# Reshaping a minibinder against Imm1

A tyrosine, with its broad ring and polar tip, marks a binding site of strands and loops on the immunity protein Imm1 from Phytohabitans. The target sequence here may be just one domain of that protein. Every structure and binding effect that follows is calculated, and none is measured.

Target: MSVQYLATWAEGHRYDLDCAADVVPLLVSIHESHEPVVVTLEARVDVHGLRVTRGLHLGVGHEKRGFAFPYGRPNTGYAVHRGVRPWHRDLAFSFDGTATPFHPPETRITPEQVWELALSYVATGEPTEHVGWGCLPTRRKRPAG

Starting minibinder: GHRRAIRRILERLARQNLTQARKYFLFRRAVEELAEDASDETRREMFRIFDDLWEEYMARVAR

Here is the predicted structure of the unmutated complex.
Amino acid sequence: MSVQYLATWAEGHRYDLDCAADVVPLLVSIHESHEPVVVTLEARVDVHGLRVTRGLHLGVGHEKRGFAFPYGRPNTGYAVHRGVRPWHRDLAFSFDGTATPFHPPETRITPEQVWELALSYVATGEPTEHVGWGCLPTRRKRPAG
Amino acid sequence: GHRRAIRRILERLARQNLTQARKYFLFRRAVEELAEDASDETRREMFRIFDDLWEEYMARVAR
Repeated sequence: MSVQYLATWAEGHRYDLDCAADVVPLLVSIHESHEPVVVTLEARVDVHGLRVTRGLHLGVGHEKRGFAFPYGRPNTGYAVHRGVRPWHRDLAFSFDGTATPFHPPETRITPEQVWELALSYVATGEPTEHVGWGCLPTRRKRPAG
Repeated sequence: GHRRAIRRILERLARQNLTQARKYFLFRRAVEELAEDASDETRREMFRIFDDLWEEYMARVAR
């Protein structure tokens, strides 16, 4: 098979993922830099003659929390693991050198869960159901306080 | 209303020299900001519109 996924992060870093086995070592390497970044996994989806562009945006590099949300459909929300409490403040992940804040309800998975999510997605082409995927992005500010 | 506002965001991003994945990221974040104070019902509608417009856009660029 040709390259199935392209990973991009930080101002111009790129990695062609030839197989699913490469995704976790890559994400762990990025995580160990301890500089939180957005990693984009983008599928090249001509494998079965379909022209569907899909992927994930991942928050990688924070010690305790990350995020995932799909590039494209079917889900519009962020991955949520029920055993992971909201973080106590916004977390910034760099997107092309720009610190991008994510709210506590949006960073509801651990680094290990980011890696598992990414592996499952690269291996199957589908968002996994072992975490929840919200239908709506969570509000930062609630009206009544 | 919401469809027109959301379409304008996408049209501005579509003209930029960015990958489609980056356009999606920025489009989603902009719609999240636009919908921050809306009711849950309105937010569901706005993200349905978001999905529809992104699909429409991707179909055009695949042409």

In the starting model, the binder's second helix lies across the target's Tyr71 and a patch formed by Phe69, Phe95 and Phe102. Its third helix reaches the target loop running from Leu136 to Arg139. Each mutant is built on the current lead, the best design so far, and compared with it. Swaps always refer to binder positions.

## The two contact helices and their connecting loop

The first mutant, p.Phe50Tyr, is predicted to bind worse. The binder's Phe50, in the third helix, has no stable contact with the target, and adding a hydroxyl leaves the complex without a reliable pose. The contacts offer no explanation.

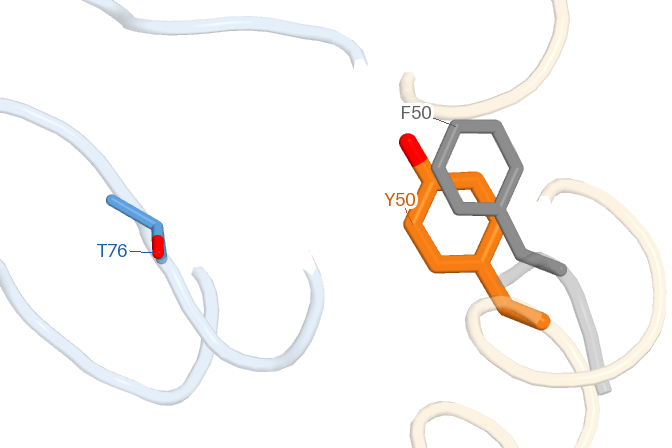
The p.Phe50Tyr swap near target Thr76, with the old side chain gray, the new one orange and target residues blue. In every panel, a dashed line is a polar contact in that particular model; the discussion ignores those that don't recur across predictions.

For p.Arg22Met, in the second helix, the predicted effect is negative. Arg22 rests against the target's Phe95 and forms a salt bridge with its Asp96. Methionine is long but uncharged, so it may lack a useful polar tip. Its own contacts are unknown because the pose is uncertain.

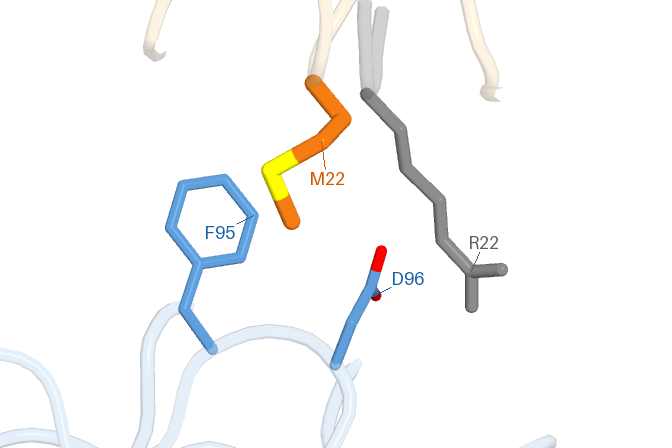
The p.Arg22Met swap beside target Phe95 and Asp96.

Combining p.Tyr24Leu, p.Phe25Met, p.Asp40Tyr and p.Phe50Ala has a strongly negative predicted effect. Tyr24 lies against the target's Tyr71, Phe25 sits in the phenylalanine patch, and Asp40 pairs with target Arg139. Losing those rings and that charge could all matter, but with no dependable pose and no separate tests, the blame cannot be divided.

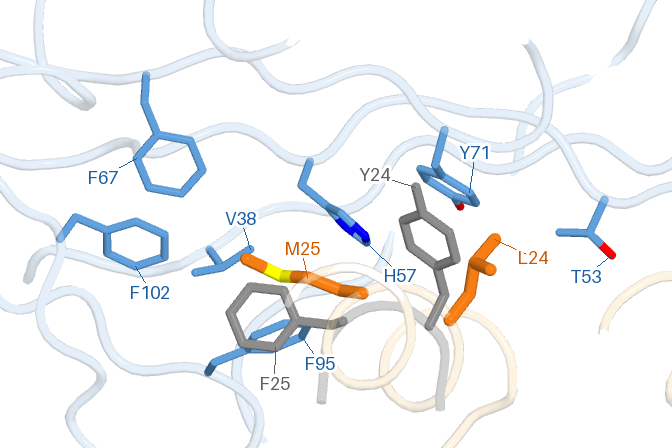
The p.Phe25Met and p.Tyr24Leu swaps, with target residues including His57, Tyr71, Phe95 and Phe102.

With p.Ser39Tyr, the design is predicted to bind worse. Ser39, in the loop between the contact helices, only grazes target Arg139. A bulky ring might disturb this turn, though the mutant cannot be placed well enough to tell.

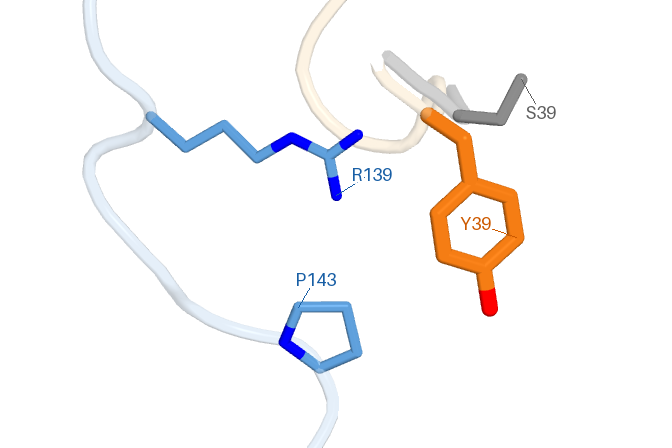
The p.Ser39Tyr mutant laid onto the earlier pose, near target Arg139 and Pro143.

The predicted effect of p.Phe50Val is positive. Valine merely brushes target Asn75, but contacts shift elsewhere. The binder's Thr19 gains a hydrogen bond to Asp96, while its Ala21 and Arg22 meet Thr40 and Thr98, respectively. Arg22 loses its salt bridge, and Phe25 loses touch with target Val38 and His57. Since tyrosine fares worse here, a compact side chain may let the helices settle more comfortably. This mutant becomes the current lead.

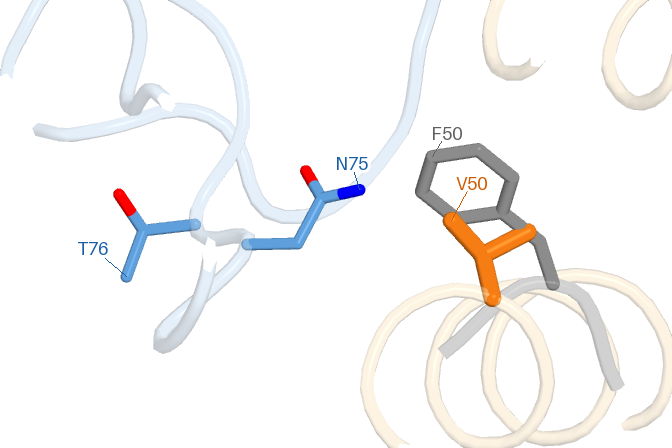
The p.Phe50Val swap near target Asn75 and Thr76.

## Around the phenylalanine patch and the Arg73 loop

Next, p.Arg22Ile is predicted to bind much worse. In the current lead, Arg22 lies along target Phe95 and Thr98 and donates a hydrogen bond to Thr100. Short, branched isoleucine can supply neither that reach nor that bond, which may be why no clear pose emerges.

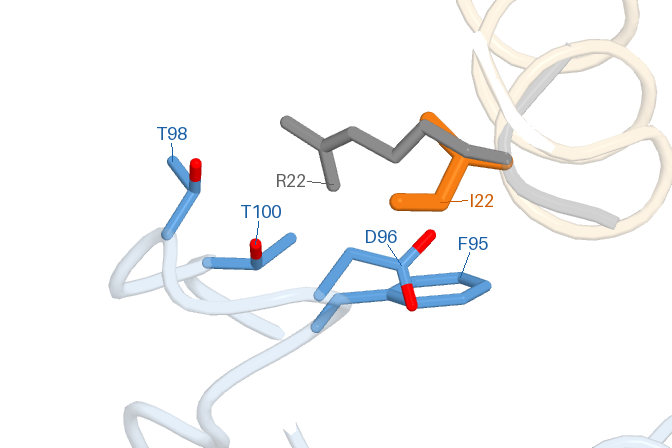
The p.Arg22Ile mutant laid onto the earlier pose, beside target Phe95, Asp96, Thr98 and Thr100.

The p.Ala21Phe swap has a large negative predicted effect. Ala21, in the second helix, nestles against target Thr40 and Tyr71, and its backbone hydrogen-bonds to the latter. The mutant has no trustworthy pose. Where a helix approaches this closely, there is probably too little room for a ring.

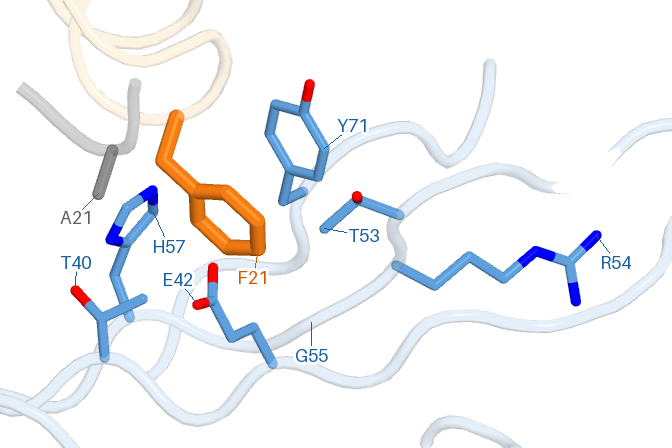
The p.Ala21Phe swap among target residues including Thr40, His57 and Tyr71.

A mutant carrying p.Asp52Glu is predicted to bind worse. Asp52, in the third helix, forms a salt bridge with target Arg73. Glutamate keeps the charge but adds a methylene group, so length may matter too, although the uncertain pose leaves this unconfirmed.

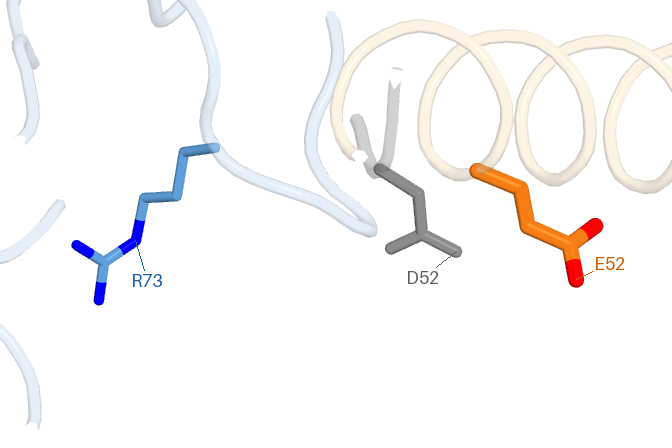
The p.Asp52Glu swap beside target Arg73.

Together, p.Arg29Glu, p.Glu33Asp, p.Arg43Leu and p.Arg44Glu are predicted to bind far worse. Arg29 forms a salt bridge with target Glu106 and a hydrogen bond to the backbone of Pro101, whereas the other replaced residues touch the target lightly at most. No convincing pose remains. Placing an acid opposite Glu106 is a plausible cause, but that swap is not tested alone.

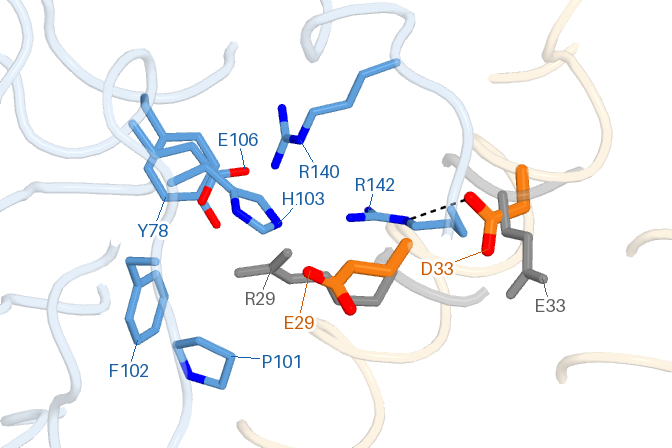
The p.Arg29Glu and p.Glu33Asp swaps, with target residues including Pro101, Glu106 and Arg140.

The predicted effect of p.Arg22Glu is strongly negative. Glutamate cannot donate arginine's hydrogen bond to target Thr100, it brings negative charge near Asp96, and the pose becomes unreliable. Considered alongside methionine and isoleucine, it suggests that this position suits a long, positively charged hydrogen-bond donor.

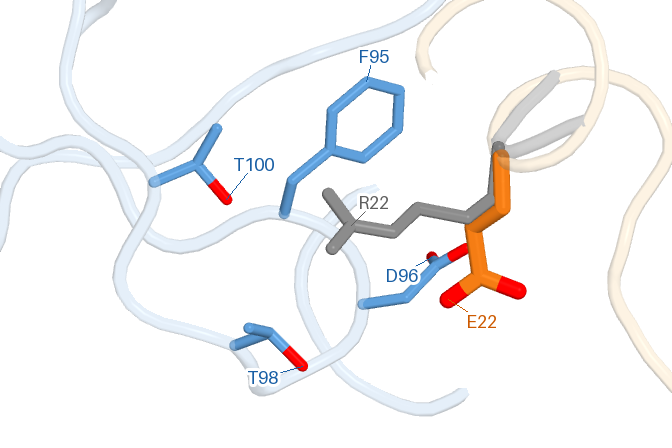
The p.Arg22Glu mutant laid onto the earlier pose, beside target Phe95, Asp96, Thr98 and Thr100.

A mutant with p.Phe25Met, p.Glu36Arg, p.Glu55Ala and p.Met58Ile is predicted to bind much worse. It gives up the ring that contacts target Phe69, Phe95, Thr100 and Phe102, along with the salt bridge from Glu55 to target Arg73. Glu36 and Met58 make only glancing contacts. Either of the main losses could account for the lack of a settled pose.

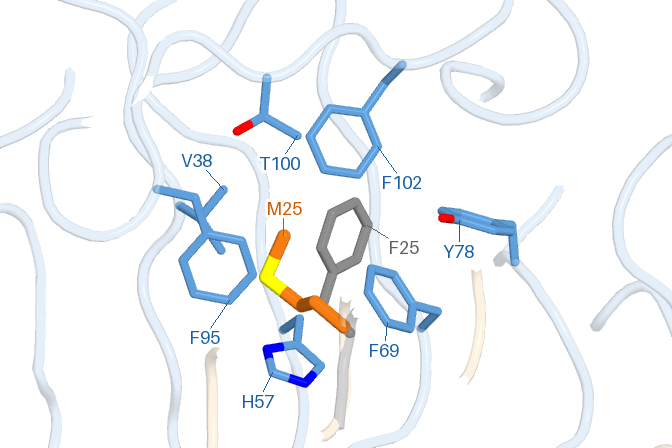
The p.Phe25Met swap laid onto the earlier pose, with target residues including Phe69, Phe95 and Phe102.

For p.Phe25Leu, p.Glu32Phe, p.Ala38Gly and p.Glu55Lys together, the predicted effect is negative. The binder adopts a different pose, with Leu25 against target Val28 and Trp115, and Lys55 paired with target Asp22. Phe32 does not keep Glu32's contact with target Pro137, and position 38 stays unengaged. Removing the ring and reversing the charge opposite Arg73 may both make the original site less attractive.

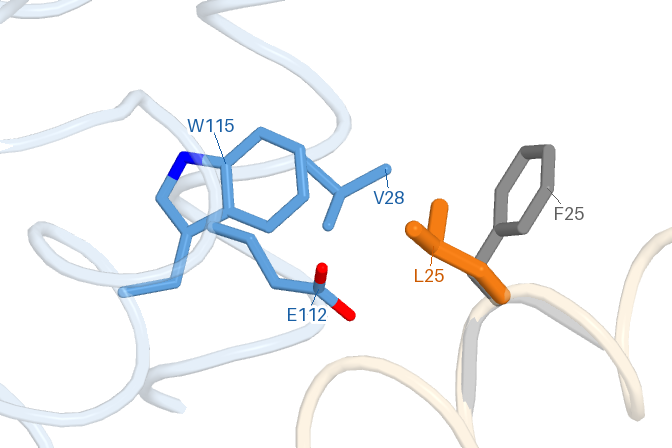
The p.Phe25Leu swap with the old binder laid onto the new pose, near target Val28, Glu112 and Trp115.

## The Leu136 loop and the surface around Tyr71

On its own, p.Arg44Tyr is predicted to bind far worse. Arg44, in the third helix, just skims target Leu136, and the mutant has no well-defined pose. So slight a contact does not explain so large an effect.

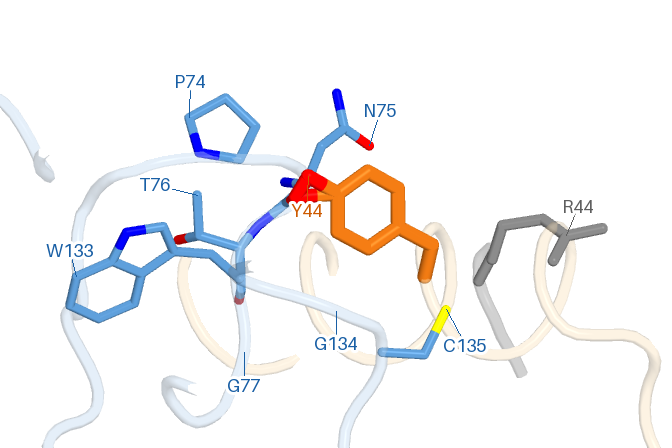
The p.Arg44Tyr swap, with target residues including Asn75, Trp133 and Cys135.

The mutant combining p.Tyr24His, p.Trp54Phe, p.Met58Gln and p.Ala59Leu is predicted to bind better. His24 keeps a ring against target Tyr71 and trades a hydrogen bond to the Gly72 backbone for one to His57. Phe54, like the tryptophan, only brushes Tyr71. Where Met58 grazed target Thr53, Gln58 hydrogen-bonds to it and lies against Val52. Leu59 reaches the hydrophobic target residues Val47 and Leu50, where alanine had no stable contact.

Elsewhere, the contact shifts seen with p.Phe50Val reverse, restoring the salt bridge from Arg22 to target Asp96. The added grip at the end of the third helix may explain the gain, but no single swap can take the credit. All four pass into the current lead.

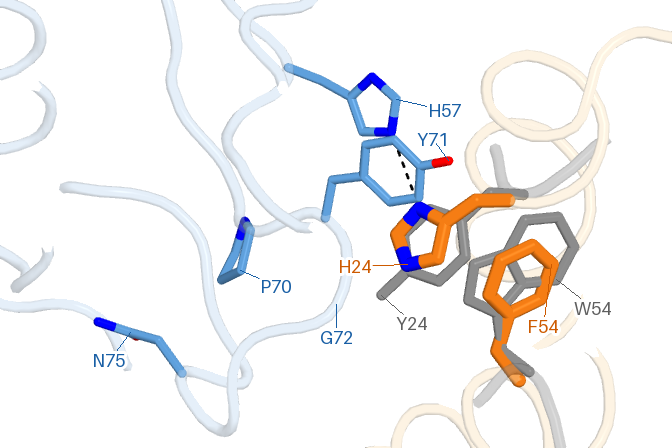
The p.Tyr24His and p.Trp54Phe swaps, with target residues including His57, Tyr71 and Gly72.

With p.Arg43Leu, the predicted effect is positive. Arg43, in the third helix, hydrogen-bonds to the backbone of target Leu136. Leucine instead packs against Leu136 and Arg139, and the binder's Asp40 and Arg44 also close in on Leu136. A nonpolar side chain probably suits this surface, and it removes a positive charge near Arg139. The swap is kept in the current lead. It also appears in the earlier p.Arg29Glu mutant, which shows how a combination can hide a useful change.

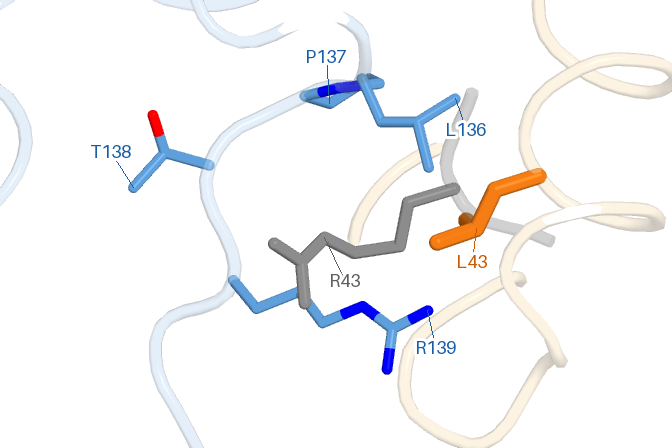
The p.Arg43Leu swap beside target Leu136, Pro137, Thr138 and Arg139.

Making p.His24Arg, p.Phe25Asp, p.Leu43Met and p.Glu55Asp at once has a strongly negative predicted effect. These swaps replace the ring on target Tyr71, put a charge in the phenylalanine patch, alter the packing on Leu136 and shorten the acid paired with target Arg54 and Arg73. No credible pose results. Burying aspartate among aromatic rings is the likeliest problem, though it is not isolated.

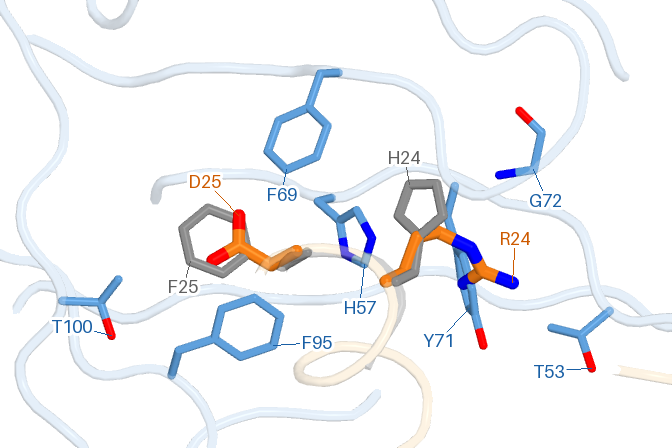
The p.Phe25Asp and p.His24Arg swaps laid onto the earlier pose, with target residues including His57, Phe69, Tyr71 and Phe95.

## The interface as a whole

The best design carries p.Tyr24His, p.Arg43Leu, p.Phe50Val, p.Trp54Phe, p.Met58Gln and p.Ala59Leu. It is predicted to bind far better than the start, and its interface is modelled with confidence.

Final minibinder: GHRRAIRRILERLARQNLTQARKHFLFRRAVEELAEDASDETLREMFRIVDDLFEEYQLRVAR

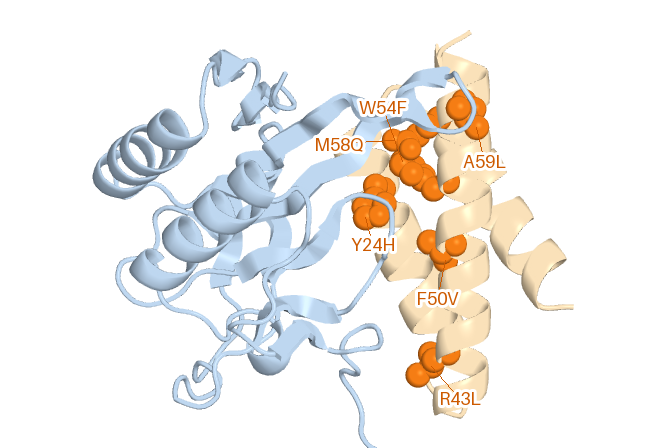
The final complex, with the target pale blue, the binder pale orange and side chains that differ from the start as orange spheres.

On the binder's second helix, the predictions favor a small residue at 21 and a ring at 24, both against target Tyr71, with phenylalanine at 25 in the aromatic patch. Every mutant lacking Phe25 fares worse, although each carries other swaps. Arg29 complements target Glu106. Arginine at 22 beats each alternative tried, even though it is not among the final model's contacts.

On the third helix, they favor leucine at 43 against target Leu136, compact valine at 50, and acids facing the target's arginines: Asp40 for Arg139, Asp52 for Arg73, and Glu55 for Arg54 and Arg73. Polar Gln58 on target Thr53 and hydrophobic Leu59 on Leu50 and Val52 extend the interface, with support only as part of a group.

The predictions argue against bulk at 21, tyrosine at 39, 44 or 50, and a longer acid at 52. Less directly, they also discourage charge in the phenylalanine patch and charge reversals at 29 or 55.